# Tuning an antibody Fv against a bacterial SCP2 domain

The target is a bacterial SCP2 sterol-binding domain-containing protein, and the binder is an antibody Fv.

Target sequence: MNSARLNTIDEVIASMPQRFQPEASRKLQADFQWQISGPGGRNFCLRVNDGSLQVVDGLVPEPSVTFSTDDVTYLRLVNGDIKGMTAILTRKLTMRGSIYLASKMDVIFK

Starting Fv: VH: QVQLQESGPGLVKPSQTLSLTCSFSGFSLSTSGVSIGWIRQPSGKGLEWLAHILWEDIKTYNPSLKSRLTISKDTSKNQVSLKITSVTAADTAVYFCAHYDLAKPEDVYWGQGTLVTVSS VL: DIQMTQSTSSLSASVGDRVTITCRASQSISKYLNWYQQKPGKAVKLLIYYASRLQSGVPSRFSGSGSGTDYTLTISSLQQEDFATYFCQQVLSFPFTFGQGTKLEIK

Folding the sequences together gives this model.
Amino acid sequence: MNSARLNTIDEVIASMPQRFQPEASRKLQADFQWQISGPGGRNFCLRVNDGSLQVVDGLVPEPSVTFSTDDVTYLRLVNGDIKGMTAILTRKLTMRGSIYLASKMDVIFK
Amino acid sequence: QVQLQESGPGLVKPSQTLSLTCSFSGFSLSTSGVSIGWIRQPSGKGLEWLAHILWEDIKTYNPSLKSRLTISKDTSKNQVSLKITSVTAADTAVYFCAHYDLAKPEDVYWGQGTLVTVSS
Amino acid sequence: DIQMTQSTSSLSASVGDRVTITCRASQSISKYLNWYQQKPGKAVKLLIYYASRLQSGVPSRFSGSGSGTDYTLTISSLQQEDFATYFCQQVLSFPFTFGQGTKLEIK
């Protein structure tokens, strides 16, 4: 799926099993909560458990890290128009939690 | 084997620009998760964070000193540099560079430090 | 920015004593805390990472504990070589800030 751009958050969520890298998630147990605002936005959590992925709709009670952004910025991130760490440090993407866990998003999901 | 070594002028006159170099080996600053920071310690005082540079050339600075600081990298030479403009006696300190790895939290390595004295 | 506080600037103890050094964060740092040892003329040494994990080559008399905002470094039986200054650092998020340091001196 090398060239298709994703245009909606529903398309992104549907693509997550194919983007997930199980070997990069070995010995990792983390809930990556996304809170996406805007007309096309929604809340979902990427629950990673030692090589497996569960996409959970809505908010989980105690996420390991929470990312907040708007729908436009989120689609730019997923399509590779901006890098995740750059977005965090320039405040286009807000995070709560560990920078160590946040940095794993680019390794776990390709 | 990760190693870092600071080099600097030793003695700098007030109002001049202090230039420091961190030479490193055992990792690449292009590797995802890798960073190098600069820390200083005035005599008998605590550690003060100055600046960080990340693998994506993203730079952060201590806000109280930001207008005087410039951090840069030369990936081909395995070097990171720090410049401090308009120095005063308050800038006399031991300067350290340190490597942090966001993929491996146990991988924290500091250089031995280099003393810089600001004096007429 | 997350502020780190080591309320004790110096501490006197004798060889063989059990020593604790405390560090408090201005907000929860979820165990993303390192402890360092600094001796005059020597490189800064990482002792503990992730609040409680002992770095390779560090003697087992060193231990770390804590969660949330409150963290401690413990030396179970103080040795002559342990007289040094000890710093905590939060590594939850940039900037990675330091405590003021606690100097451990011979009584």

The site is a mostly helical surface running from target Lys83 to Val107. It mixes nonpolar and aromatic side chains (Met85, Leu89, Ile99, Tyr100) with polar ones (Ser98, Ser103, Asp106). Numbering is sequential along each chain, with no antibody scheme applied. All structures and changes in binding here are computed predictions, not measurements. Each step is compared with the parent, meaning the best design so far.

## Step 1: heavy-chain L54I and L102M

Heavy-chain Leu54, in CDR-H2, rests on target Met85, while heavy-chain Leu102, in CDR-H3, meets target Ile99, Tyr100 and Ser103. L54I and L102M on the binder take predicted binding down versus the parent.

The variant cannot be placed reliably, so its contacts are unknown. Both replacements stay hydrophobic, which suggests that shape matters at one or both positions.

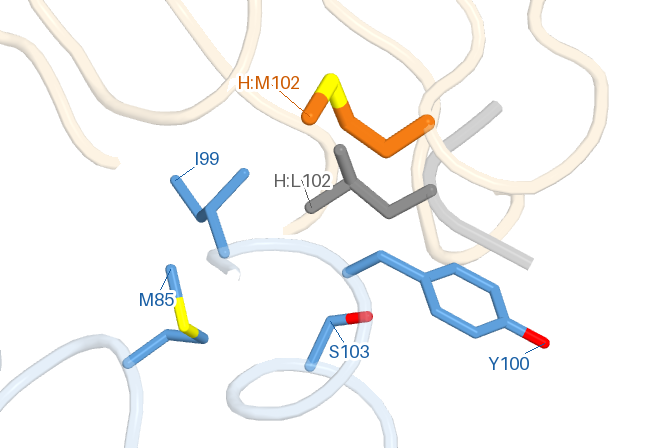
Heavy-chain L102M, with the old side chain in gray, the new one in orange, and target Met85, Ile99, Tyr100 and Ser103 in blue. Only one of the repeated predictions is pictured each time, with dashes for its possible hydrogen bonds; a bond that most other predictions lack is treated as absent in the text.

## Step 2: heavy-chain L102S and light-chain F96V

Heavy-chain Leu102 shares target Ile99 with light-chain Phe96, in CDR-L3. Introducing L102S and F96V decreases predicted affinity.

No dependable pose emerges. Both side chains shrink and one turns polar, so they probably cover target Ile99 less well.

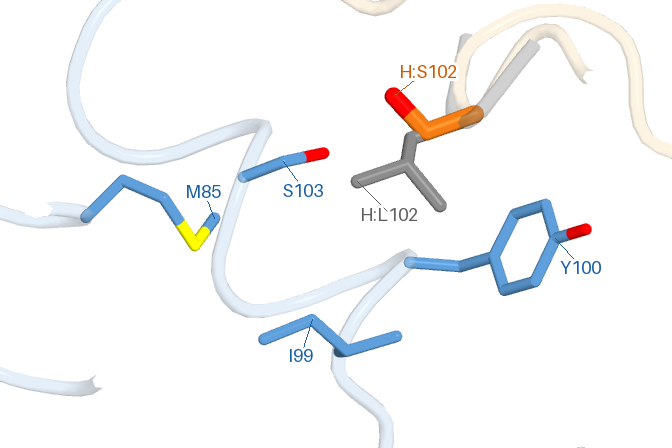
Heavy-chain L102S overlaid on the parent's pose, with target Met85, Ile99, Tyr100 and Ser103.

## Step 3: heavy-chain W55M

Heavy-chain Trp55, in CDR-H2, lies against target Met85. With W55M installed, the Fv is expected to be an inferior binder.

Its docking is uncertain, but a flexible methionine may be a poor stand-in for a broad, rigid indole ring.

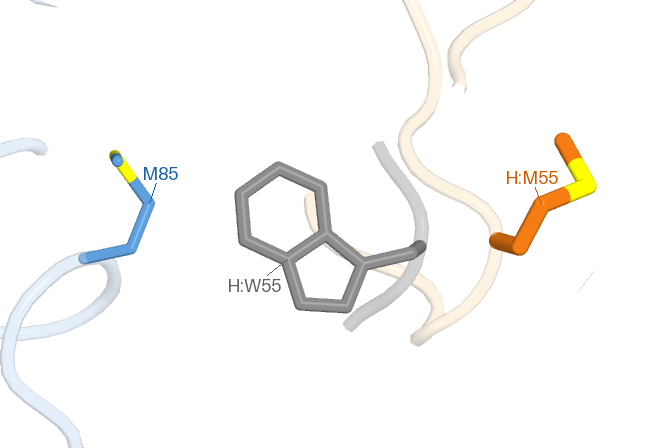
Heavy-chain W55M overlaid on the parent's pose, with target Met85.

## Step 4: heavy-chain W55L and D101I

Here the same tryptophan beside target Met85 changes along with heavy-chain Asp101, a CDR-H3 residue that only grazes target Tyr100. W55L and D101I bring modelled binding down relative to the parent.

There is no trustworthy geometry to inspect. Losing the indole is again a plausible cost, although removing the aspartate could also disturb its loop.

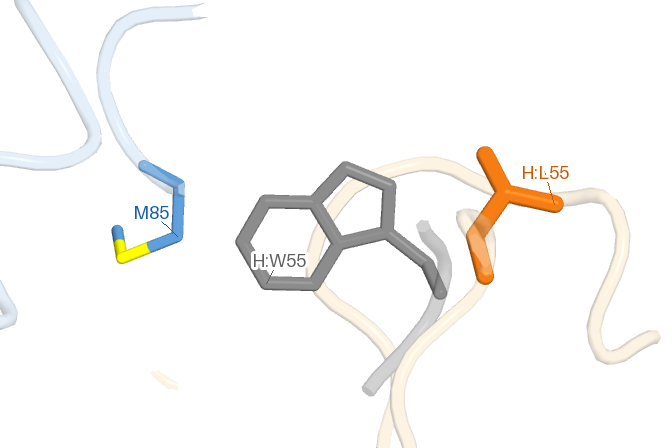
Heavy-chain W55L superimposed on the parent's pose, beside target Met85.

## Step 5: heavy-chain I58M

Heavy-chain Ile58, in CDR-H2, sits against target Met85, Thr86 and Leu89 on one helix. Introducing I58M lowers predicted affinity.

The new contacts are unresolved. A longer side chain may be hard to accommodate so close to the helix.

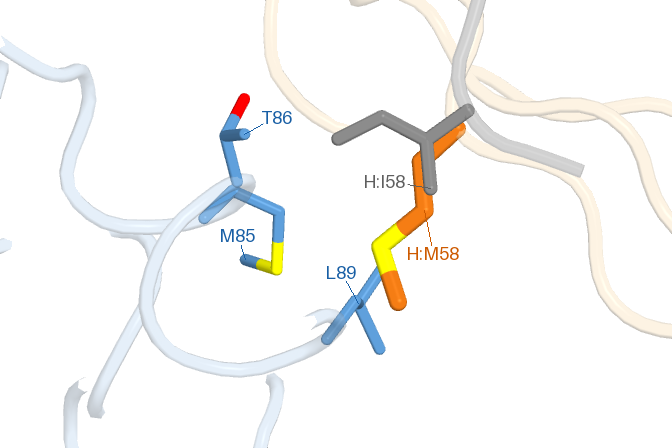
Heavy-chain I58M overlaid on the parent's pose, with target Met85, Thr86 and Leu89.

## Step 6: heavy-chain I58Y and light-chain F96I

Heavy-chain Ile58 faces that same helix, and light-chain Phe96 touches target Ile99. With I58Y and F96I in place, the Fv is predicted to be a poorer binder.

The pose is unreliable. Tyrosine could crowd the helix, or the lost phenyl ring could expose target Ile99, and this pair cannot separate the two.

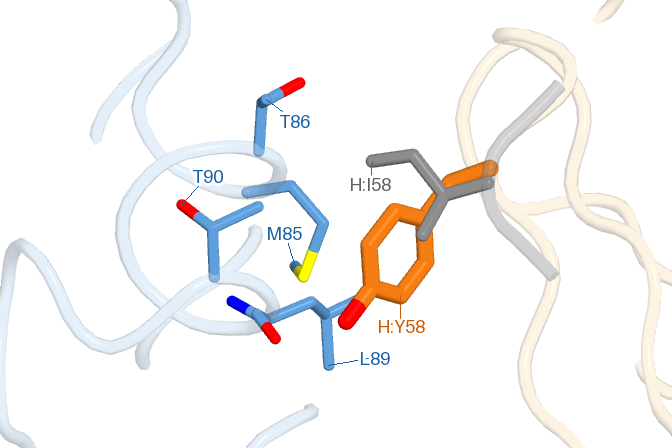
Heavy-chain I58Y overlaid on the parent's pose, with target Met85, Thr86, Leu89 and Thr90.

## Step 7: heavy-chain W55Y

This replacement puts another aromatic where heavy-chain Trp55 meets target Met85. W55Y sends computed binding down versus the parent.

The tyrosine cannot be located with confidence. Taken with the methionine and leucine variants, the result suggests a need for the indole's particular size or its NH group.

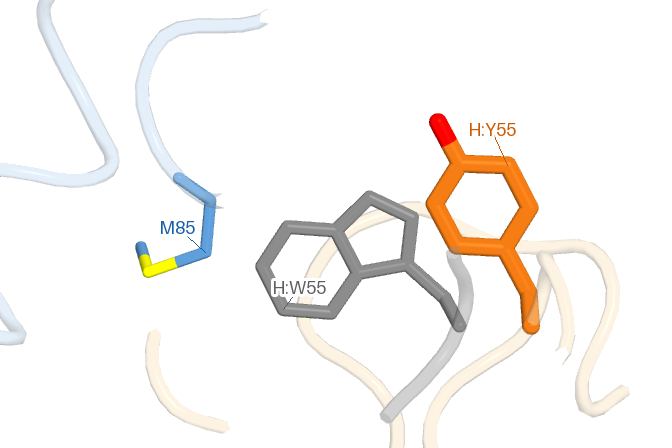
Heavy-chain W55Y superimposed on the parent's pose, beside target Met85.

## Step 8: light-chain V91N

Light-chain Val91, in CDR-L3, leans on target Tyr100. Introducing V91N reduces expected affinity.

No clear binding mode results. Asparagine is similar in size, but burying its amide against a ring probably means shedding water without gaining a hydrogen bond.

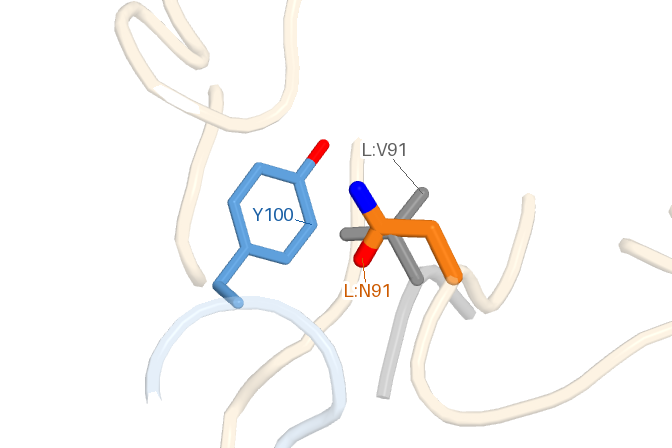
Light-chain V91N overlaid on the parent's pose, with target Tyr100.

## Step 9: light-chain L92K

Light-chain Leu92 lies along target Gly97 and Ser98, and its backbone hydrogen-bonds to the backbone of target Ile99. With L92K installed, the Fv is modelled as an inferior binder.

The pose is again uncertain. Lysine could in principle keep the backbone bond, so the likelier problem is a charged, mobile side chain fitting this loop poorly.

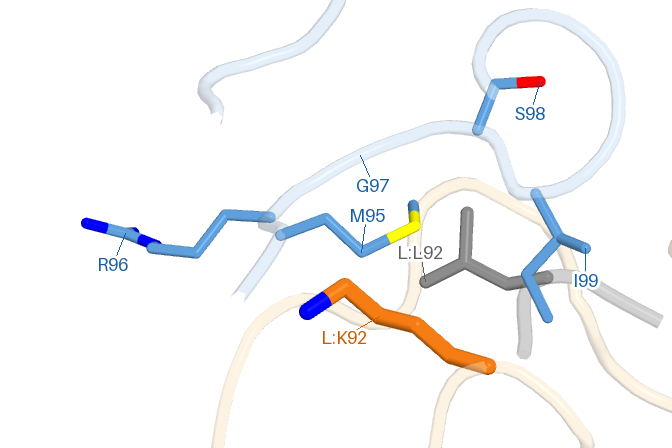
Light-chain L92K with the target stretch from Met95 to Ile99.

## Step 10: heavy-chain I58A and light-chain S93R

The parent is still the starting Fv, where heavy-chain Ile58 contacts target Met85, Thr86 and Leu89, and light-chain Ser93 just brushes target Ile99. I58A and S93R take predicted binding sharply up, and both are carried forward.

The alanine touches only target Met85, while the arginine hardly reaches target Ile99. These contacts do not explain the gain. A small residue may let CDR-H2 settle against the helix, which would fit steps 5 and 6, but neither replacement is tested alone.

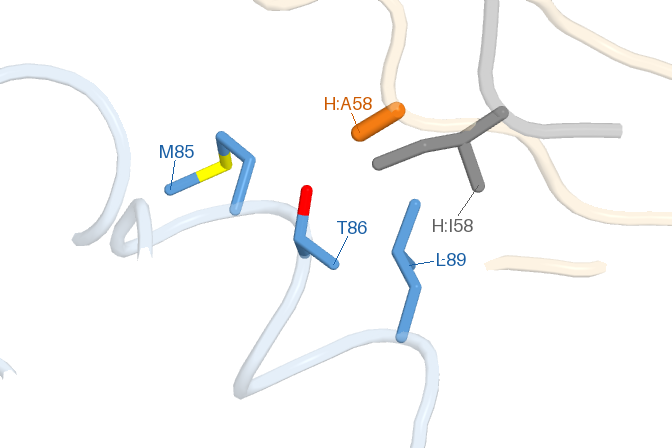
Heavy-chain I58A with target Met85, Thr86 and Leu89.

## Step 11: heavy-chain L54M and light-chain Y32Q

Heavy-chain Leu54 touches target Met85. Light-chain Tyr32, in CDR-L1, hydrogen-bonds to target Ser98 and lies against both Ser98 and Tyr100. Introducing L54M and Y32Q greatly decreases predicted affinity relative to the new parent.

No reliable complex is obtained. Glutamine can hydrogen-bond but lacks the ring, which may matter, though the methionine could share the blame.

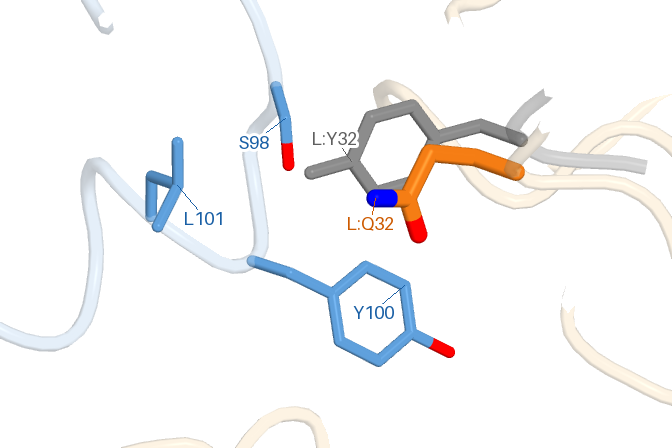
Light-chain Y32Q overlaid on the parent's pose, with target Ser98, Tyr100 and Leu101.

## Step 12: light-chain Y32N and L92Q

Light-chain Tyr32 and Leu92 both contact the target loop around Ser98. With Y32N and L92Q installed, the Fv is expected to be a far weaker binder.

The new contacts cannot be read. Two amides probably strip away much of the nonpolar surface holding this loop, though their separate costs are unknown.

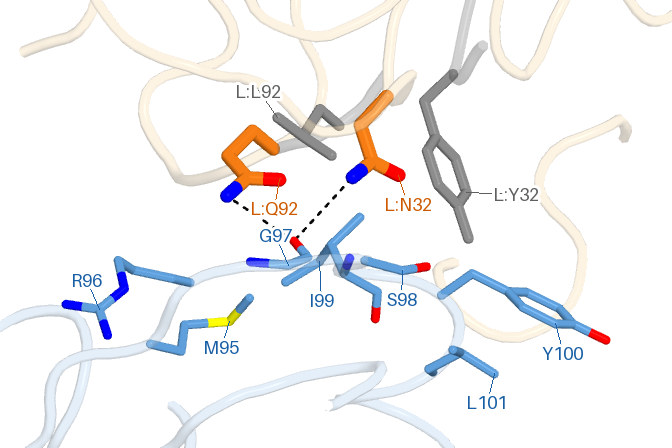
Light-chain Y32N and L92Q with the target stretch from Met95 to Leu101.

## Step 13: light-chain R93W

Light-chain Arg93, in CDR-L3, makes only glancing contact with target Ile99. R93W moves predicted binding up, and this variant becomes the parent.

The tryptophan nestles against target Ile88, Leu89, Met95 and Ile99, and burying this hydrophobic patch likely accounts for the gain. Elsewhere, heavy-chain Ser32 and Trp55 gain hydrogen bonds to target Asp106, while heavy-chain Leu102 loses touch with target Ser103.

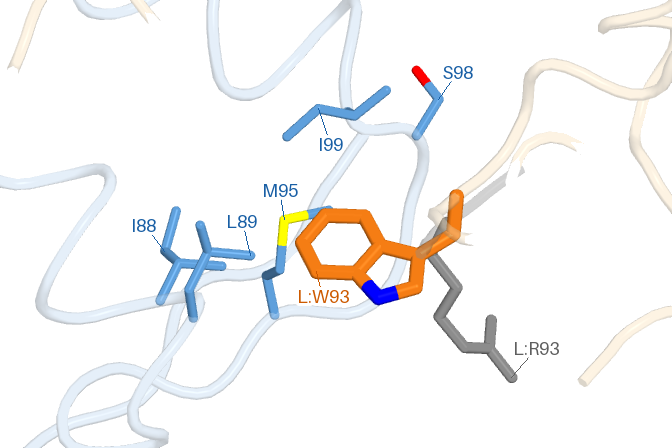
Light-chain R93W with target Ile88, Leu89, Met95, Ser98 and Ile99.

## Step 14: heavy-chain A103L and K104D

In CDR-H3, heavy-chain Ala103 makes a backbone hydrogen bond to target Lys104, and heavy-chain Lys104 skims target Tyr100. Introducing A103L and K104D increases predicted affinity, so both are kept.

The leucine lies against target Ser103, Lys104 and Val107, while the aspartate still only skims Tyr100. Heavy-chain Leu54 also reaches target Leu89. Added packing may help, as may reversing a positive charge in a loop near target Lys104, but the effects are not separated.

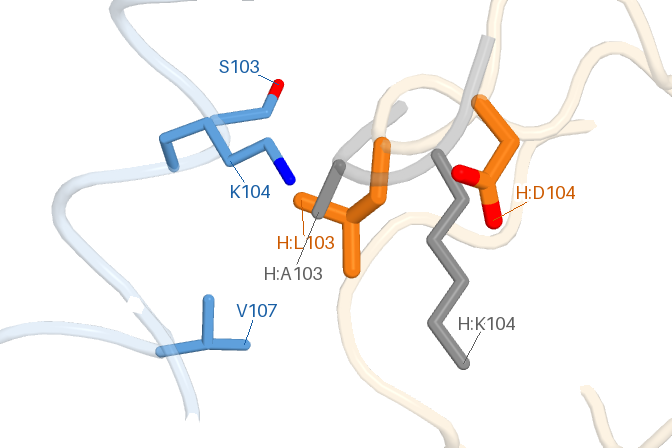
Heavy-chain A103L and K104D with target Ser103, Lys104 and Val107.

## Step 15: heavy-chain K59V

Heavy-chain Lys59, in CDR-H2, has marginal contact with target Leu89. With K59V installed, the Fv is predicted to be a roughly equivalent binder, and the parent stays.

Valine is just as peripheral, which suggests this side chain contributes little to the interface.

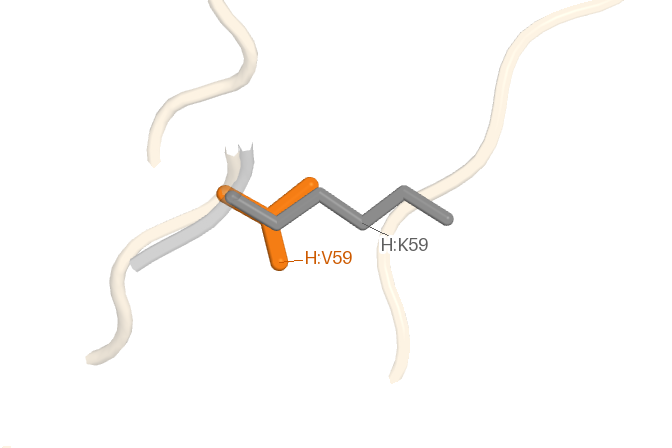
Heavy-chain K59V, with no target residue near enough to be drawn.

## The resulting design and what the target wants

The best design comes from step 14 and is predicted to bind far better than the start, with a confidently modelled interface. It carries heavy-chain I58A, A103L and K104D, plus light-chain S93W, reached by way of arginine.

Final Fv: VH: QVQLQESGPGLVKPSQTLSLTCSFSGFSLSTSGVSIGWIRQPSGKGLEWLAHILWEDAKTYNPSLKSRLTISKDTSKNQVSLKITSVTAADTAVYFCAHYDLLDPEDVYWGQGTLVTVSS VL: DIQMTQSTSSLSASVGDRVTITCRASQSISKYLNWYQQKPGKAVKLLIYYASRLQSGVPSRFSGSGSGTDYTLTISSLQQEDFATYFCQQVLWFPFTFGQGTKLEIK

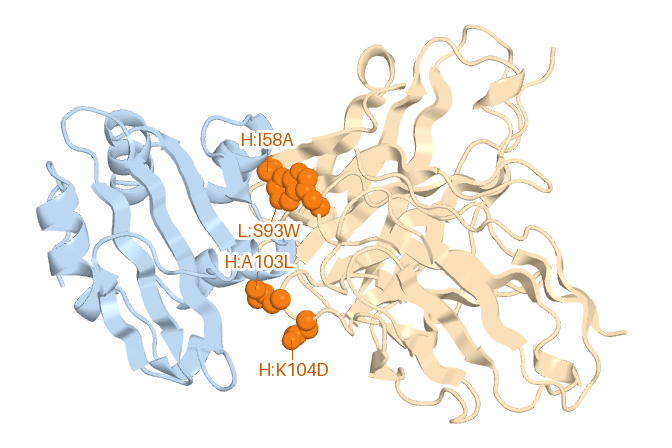
The final complex, with the target in pale blue, the binder in pale orange and side chains that differ from the start as orange spheres.

The predictions favor hydrophobic cover around target Ile99 and Tyr100. Light-chain Trp93 fills the patch between target Ile88, Leu89, Met95 and Ile99, with light-chain Phe94 and Phe96 and heavy-chain Leu102 also on Ile99. Light-chain Val91 and Leu92 are best kept nonpolar, and light-chain Tyr32 offers target Ser98 both a ring and a hydrogen bond.

Around target Met85, they favor heavy-chain Leu54 and Trp55, the latter also hydrogen-bonding to target Asp106. A small residue at heavy-chain 58 and leucine with aspartate at heavy-chain 103 and 104 also look preferable, although that evidence comes from paired replacements.

They argue against longer or bulkier side chains at heavy-chain 58, polar replacements in the hydrophobic contacts, and giving up interface aromatics. Even a conservative swap such as heavy-chain W55Y is predicted to cost affinity.